# Side-chain swaps in a nanobody against a YlxR domain-containing protein

The target was a YlxR domain-containing protein from Campylobacterales.

Target sequence: MHKKTSNPTRMCINCKKRDFQKNLLRFQCSDKNVVQYSHNNGRSFYLCPECIKADHKKLLKTLSRQCKREIKLTDLEKIVYG

Starting nanobody, numbered sequentially along the chain: EVQLQASGGGFVQPGGSLRLSCAASGATFNSLFSGWFRQAPGKEREFVSAISDGSKPPHYYADSVKGRFTISRDNSKNTVYLQMNSLRAEDTATYYCAWNIYTGGGRFKTYWGQGTQVTVSS

Predicted starting complex, target first:
């Protein structure tokens, strides 16, 4: 039995599309900031690559609800460009 | 490994134009975004423009360059361009291209070019 090696599915929180976890970008809220996931205590969430590339207006609203603070374009630029 | 080759900088008079190019080579298959930042001496690096790859690519501009700069991408050449028109002295900076690559497993990595100098002076 090899359930530990399965390819779990997750949902993009922006468009609600499901995909294998390995095909999604994984993020977390750290002190209400959006950051790339890095094995700390925060709950993670997923975005598909298409939503990262899409109209940032909708994405910023989604992220703001997720991390419970206003997420601005400059915050998103920091996430994408590090 | 991704390598970026930036070019097209130079000296130009105010009101002039330049076109920057950034060619990517190596494992560029899963590009998410490419774009440009700039840094003048003694100042922090600032965002200029970015474009995603895709069928309807969103593109973004800093307020200071909107209407004067146009970003574009040629996917067949893995090259992003920045057409800079109506150049001003405050556009003088080293321009750096950056390229985001999705590396799988929920991760991505940003690669940076070496920079190309743009000098706008009368």

Every structure and effect described here was computed rather than measured.

## 1. S31->A and I101->L

In the binder, S31 of CDR1 grazed target K53, while I101 of CDR3 had no steady target contact. Seemingly, this candidate's predicted affinity was higher than the starting design's, and both swaps were kept. A31 still only grazed K53 and L101 found no steady partner, so the contacts did not explain the gain.

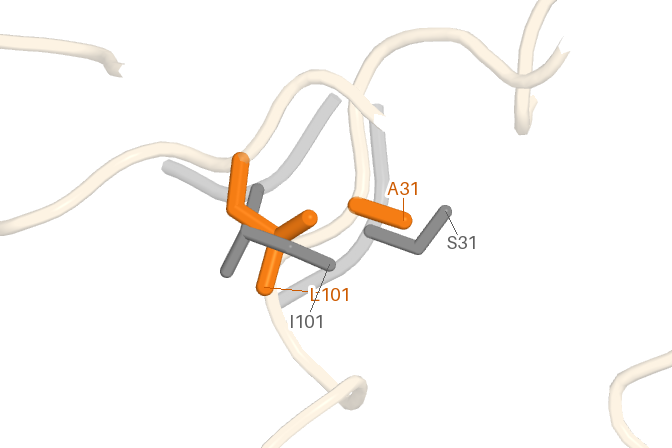
S31->A and I101->L, with old side chains gray and new ones orange; target residues, blue in close-ups, are too distant to appear here. These views use one predicted model apiece and draw its polar contacts as dashes; the description keeps to bonds found in a majority of the models.

## 2. S34->T and F108->Y

S34 in CDR1 brushed target Y81. F108 in CDR3 lay against target F27, Q36 and V80, its backbone hydrogen-bonded to Q36. Modelled binding probably deteriorated, and neither swap was retained. The candidate could not be placed reliably on the target. An added hydroxyl may have been costly in the largely nonpolar site around 108, but the branched threonine could also have been responsible.

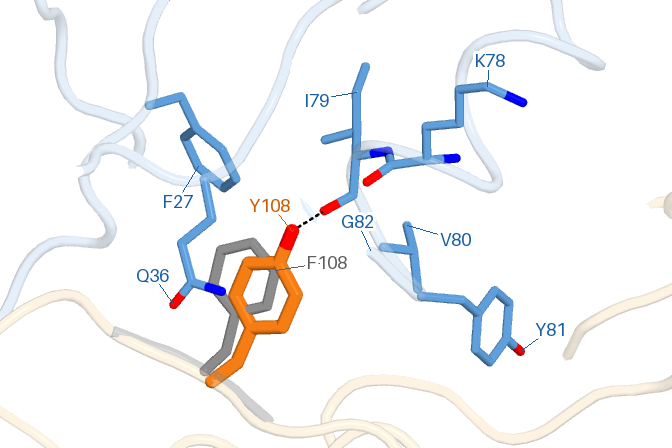
F108->Y with target residues including F27, Q36, I79 and V80.

## 3. D53->A

The backbone of binder D53, in CDR2, hydrogen-bonded to target K53. The binder bearing alanine was predicted to engage the target about as tightly as the best design so far, and D53 stayed. A53 made only slight contact with the lysine, suggesting that the aspartate had offered little net benefit.

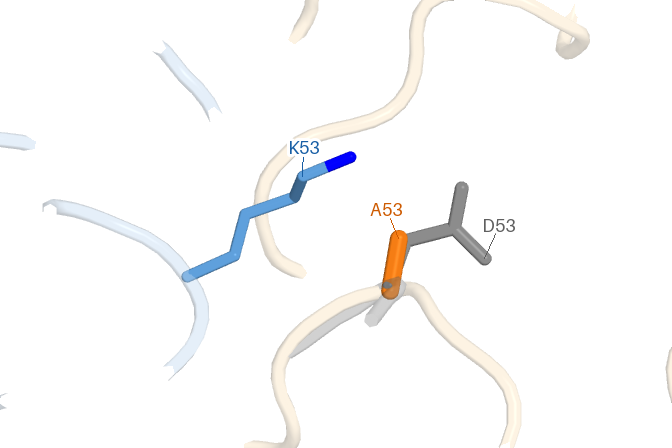
Binder D53->A beside target K53.

## 4. F108->M

The ring of binder F108 rested on target F27, Q36 and V80. The methionine candidate was a keeper, predicted to bind better. M108 preserved the F27 and Q36 contacts, including the backbone hydrogen bond, and reached target L25 and I52 in place of V80. Elsewhere, binder F33 traded target Y81 for K53, and binder G35 and A98 lost backbone bonds to Y81. A flexible, nonpolar chain plausibly fitted this patch better than a rigid ring.

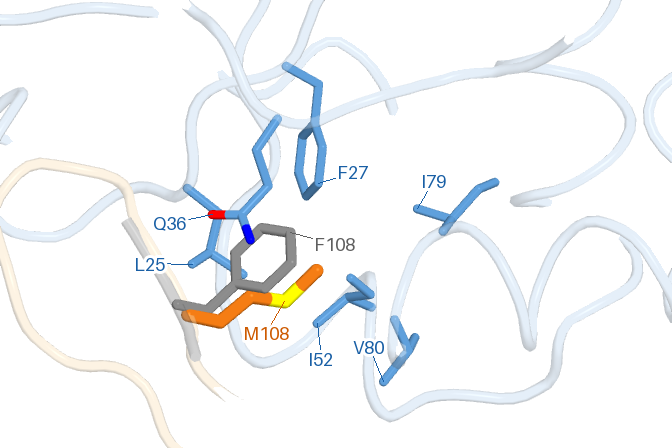
F108->M among target L25, F27, Q36, I52, I79 and V80.

## 5. G35->D and G106->K

G35 in CDR1 lightly touched target Y81, and G106 in CDR3 shared a backbone hydrogen bond with target R26. The computed interface was far worse than that of the best design so far, and both swaps were discarded. No dependable binding arrangement emerged. Either charged side chain might have been hard to accommodate where glycine had needed almost no room.

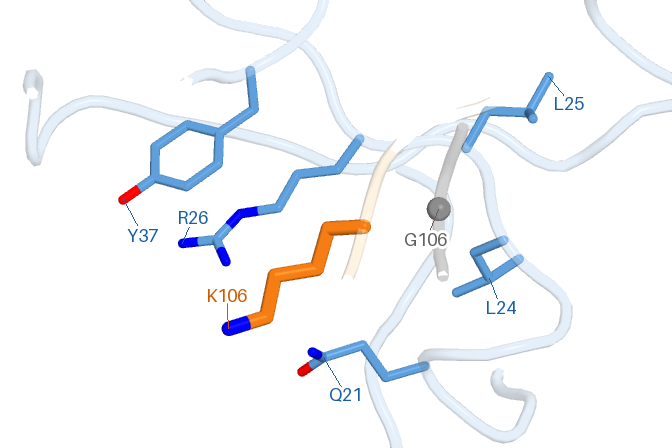
G106->K near target Q21, L24, L25, R26 and Y37.

## 6. S34->D

Binder S34 had only marginal contact with target Y81. Predicted affinity appeared lower than for the best design so far, so serine remained. D34 touched Y81 just as lightly, leaving the loss unexplained by contacts. Perhaps the charge disturbed the nanobody's own packing.

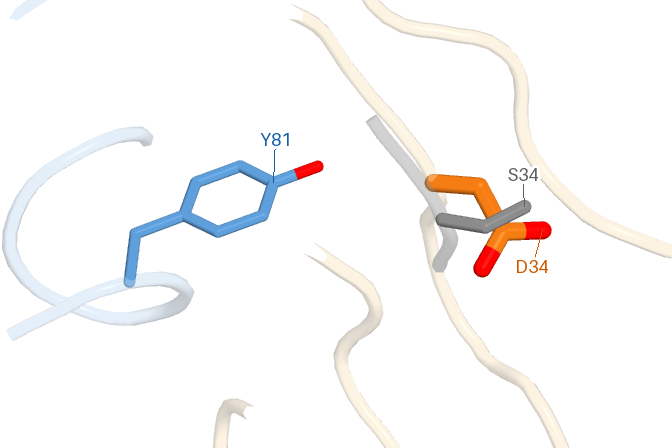
S34->D beside target Y81.

## 7. A50->G and M108->F

A50 in CDR2 skimmed target Y81, while binder M108 nestled against target L25, F27, Q36 and I52. Modelled binding deteriorated sharply, and the pair was rejected. F108 regained target V80 but lost L25 and I52. G50 still skimmed target Y81, although binder A98 and T110 stopped packing against it. Undoing candidate 4 likely explained part of the loss, and glycine may also have loosened CDR2.

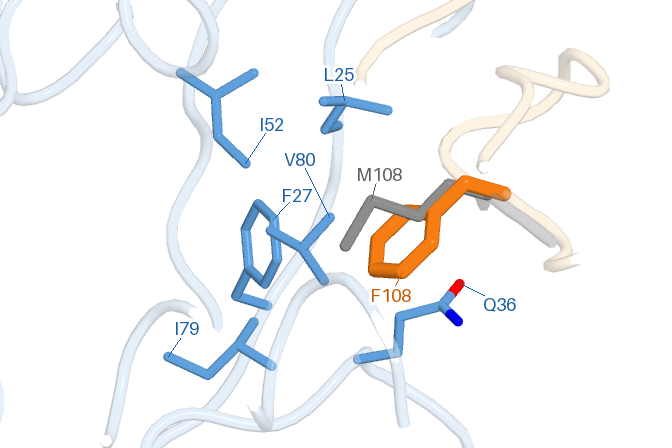
M108->F among target L25, F27, Q36, I52, I79 and V80.

## 8. G106->Y

Binder G106 held target R26 backbone to backbone. With tyrosine, the binder was expected to engage less tightly than the best design so far, so glycine stayed. Y106 kept the bond and added contacts with target Q21, K22 and R26, while binder F33 lost target K53. More contact was not enough, possibly because this loop favored a backbone shape easiest for glycine.

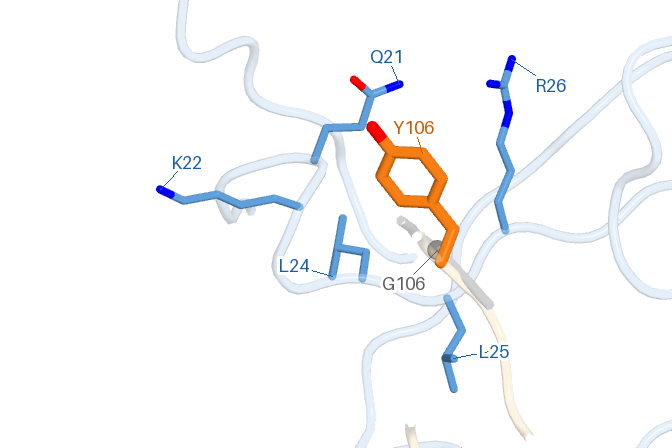
G106->Y with target Q21, K22, L24, L25 and R26.

## 9. A31->S

Binder A31 sat just within reach of target K53. Restoring serine brought no clear predicted gain or loss, and A31 was retained. Serine's contact was equally faint. This hinted that I101->L had driven the gain in candidate 1, perhaps by shaping CDR3.

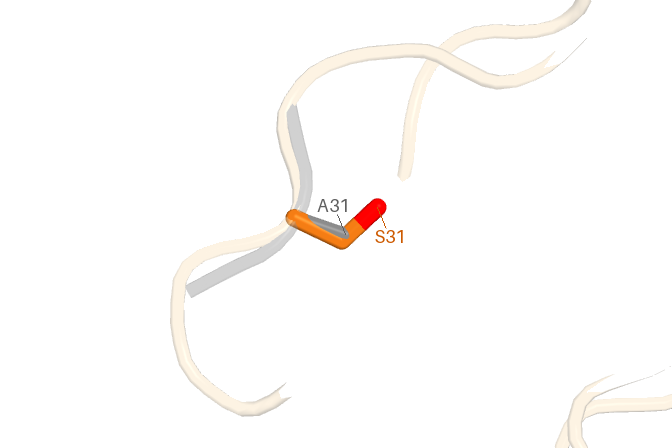
A31->S, with no target residue near enough to draw.

## 10. D53->Y, N100->F and Y102->I

In the best design so far, binder D53 formed a salt bridge with target K53. In CDR3, N100 contacted target V80 and hydrogen-bonded to its backbone, while Y102 bonded to the backbone of target K22 and leaned on L25. The computed interface was likely worse, and none of the swaps was kept. All three polar interactions vanished, although F100 still met V80 and I102 met target L25 and P49. Leaving target backbone groups without partners may have hurt, but no single swap could be blamed.

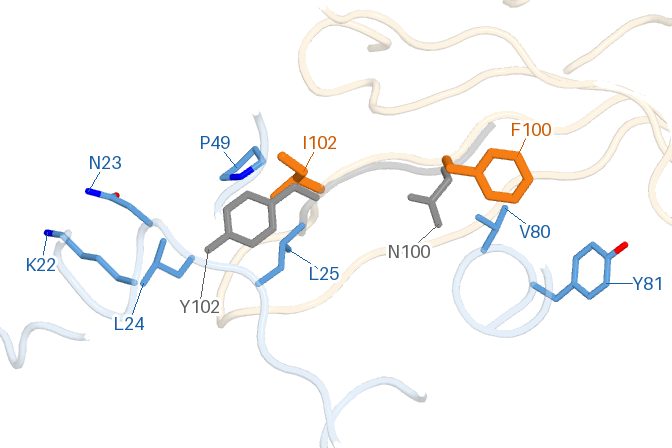
Y102->I and N100->F with target residues including K22, L25, P49 and V80.

## 11. F33->Y and D53->A

F33 in CDR1 pressed against target I52, K53 and V80, and binder D53 paired its charge with target K53. Predicted affinity was seemingly higher, and this became the best design so far. Y33 preserved the ring's contacts and added a hydrogen bond to the backbone of I52, while A53 gave up the salt bridge. Binder G35 and A98 recovered their backbone bonds to target Y81, though M108 lost target I52. Because D53->A alone had been neutral in an earlier background, the new hydroxyl was the likelier cause.

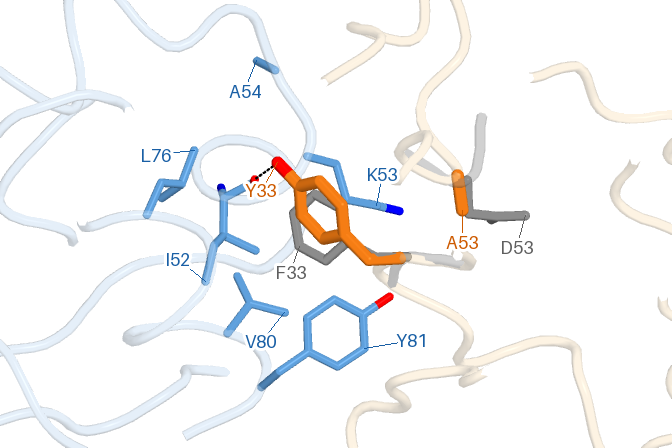
F33->Y and D53->A with target residues including I52, K53, V80 and Y81.

## 12. R107->Y and T110->Y

In CDR3, R107 lay along target Q36 and hydrogen-bonded to the backbone of target Y37, while T110 contacted target Y81. Computed binding probably weakened, and both swaps were set aside. Y110 reached target I79, Y81 and G82 and bonded to the I79 backbone, but Y107 made only glancing contacts. Losing arginine's hold may have outweighed those additions, or the bulk at 110 may have shifted the interface.

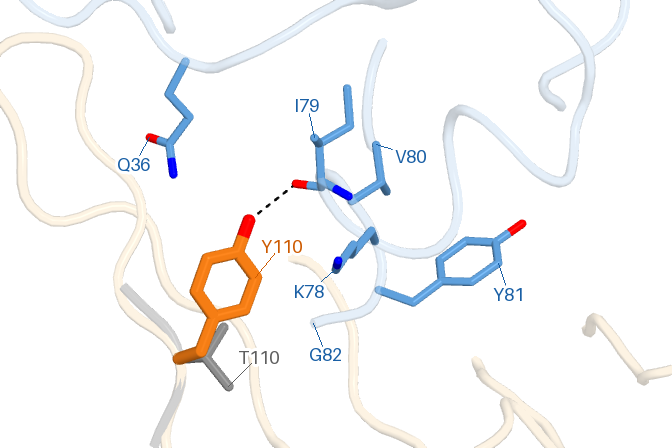
T110->Y with target residues including I79, Y81 and G82.

## 13. G105->N

G105 in CDR3 grazed target K22. The asparagine candidate was predicted to hold the target about as tightly as the best design so far and was not adopted. N105 likewise only grazed K22, suggesting room for a side chain that had little to do.

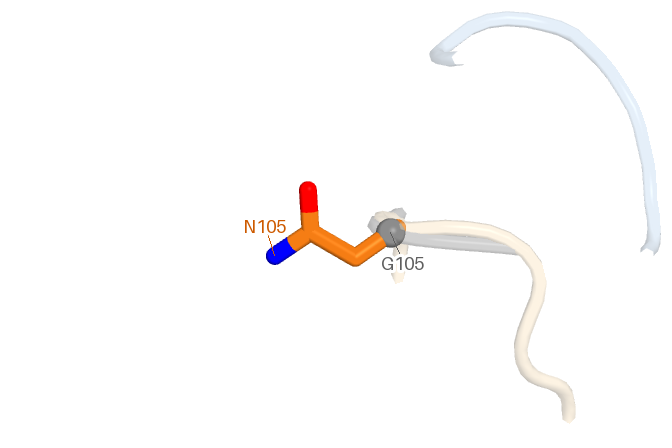
G105->N, with no target residue within drawing distance.

## 14. L32->T and Y33->R

In CDR1, L32 covered target L25, P49 and K53, while Y33 met target I52, K53 and V80 and bonded to the I52 backbone. This candidate was one to drop, predicted to bind far worse. T32 contacted only I52. R33 kept the hydrogen bond and gained a salt bridge with target E77, but no longer packed against I52 or K53. Polar links apparently could not replace the nonpolar surface lost across the two positions.

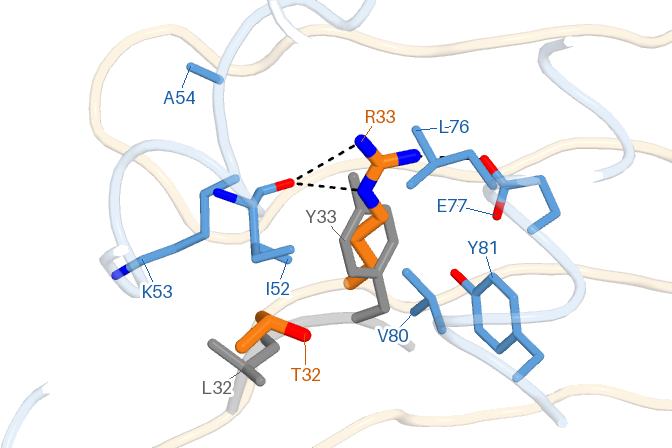
Y33->R and L32->T with target residues including I52, K53, E77 and V80.

## 15. G54->A, Y102->F and G105->N

G54 in CDR2 brushed target K53, and binder G105 brushed target K22. Binder Y102 bonded to the K22 backbone and rested on target N23 and L25. The predicted interface was likely better than that of the best design so far, and all three swaps were carried forward.

Binder A54 now settled against K53. F102 lost the hydrogen bond but spread over target N23, L24, L25 and P49. N105 made a backbone-to-backbone bond with K22, and binder G106 added one with L24. Since G105->N alone had been neutral, the gain probably required at least one of the other swaps, perhaps by letting the loop sit closer.

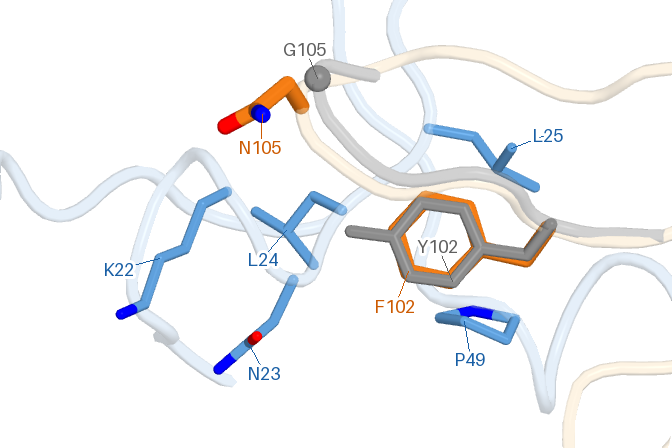
Y102->F and G105->N with target K22, N23, L24, L25 and P49.

## 16. Y33->T

Binder Y33 bonded to the backbone of target I52 and lay against I52, K53 and V80. Predicted affinity appeared lower with threonine, so tyrosine stayed. T33 hydrogen-bonded to target Y81 instead, while binder G35 and A98 lost their backbone bonds to that residue. The short side chain presumably could not span the surface that the ring had covered.

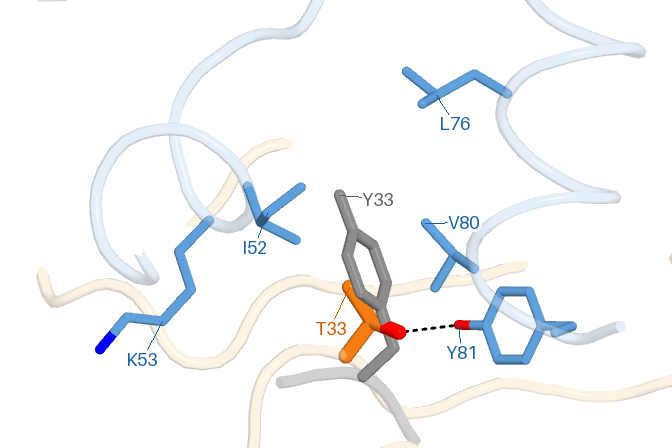
Y33->T with target I52, K53, L76, V80 and Y81.

## What the predictions favored

Candidate 15 was the overall best, predicted to bind far better than the start. It carried S31->A, F33->Y, D53->A, G54->A, I101->L, Y102->F, G105->N and F108->M.

Final sequence: EVQLQASGGGFVQPGGSLRLSCAASGATFNALYSGWFRQAPGKEREFVSAISAASKPPHYYADSVKGRFTISRDNSKNTVYLQMNSLRAEDTATYYCAWNLFTGNGRMKTYWGQGTQVTVSS

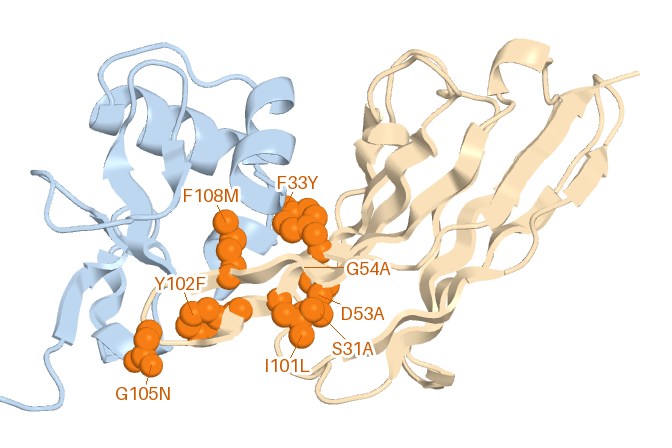
The final complex, with the target pale blue, the binder pale orange and side chains that differ from the start as orange spheres.

The predictions favored nonpolar coverage of target L25, F27, P49, I52 and V80. In the binder, that meant leucine at 32, a ring with a hydrogen-bonding tip at 33, an aromatic ring at 102 and flexible methionine at 108. Framework residues F37, F47 and Y60, never varied, extended the interface over target H56, L73, L76, E77 and Y81.

Hydrogen bonds surrounded this core. Binder G35 and A98 held target Y81, N105 and G106 followed the target backbone from K22 to R26, and polar N100 and R107 reached the backbones of target V80 and Y37. Binder positions 31 and 53 tolerated small swaps, and the salt bridge to target K53 seemed dispensable.

The predictions disfavored threonine at 33, aspartate at 34, tyrosine at 106 and a ring in place of methionine at 108. Less certainly, because those swaps came in combinations, they also disfavored charges at 33, 35 and 106, smaller residues at 32 and 50, and rings at 100, 107 and 110.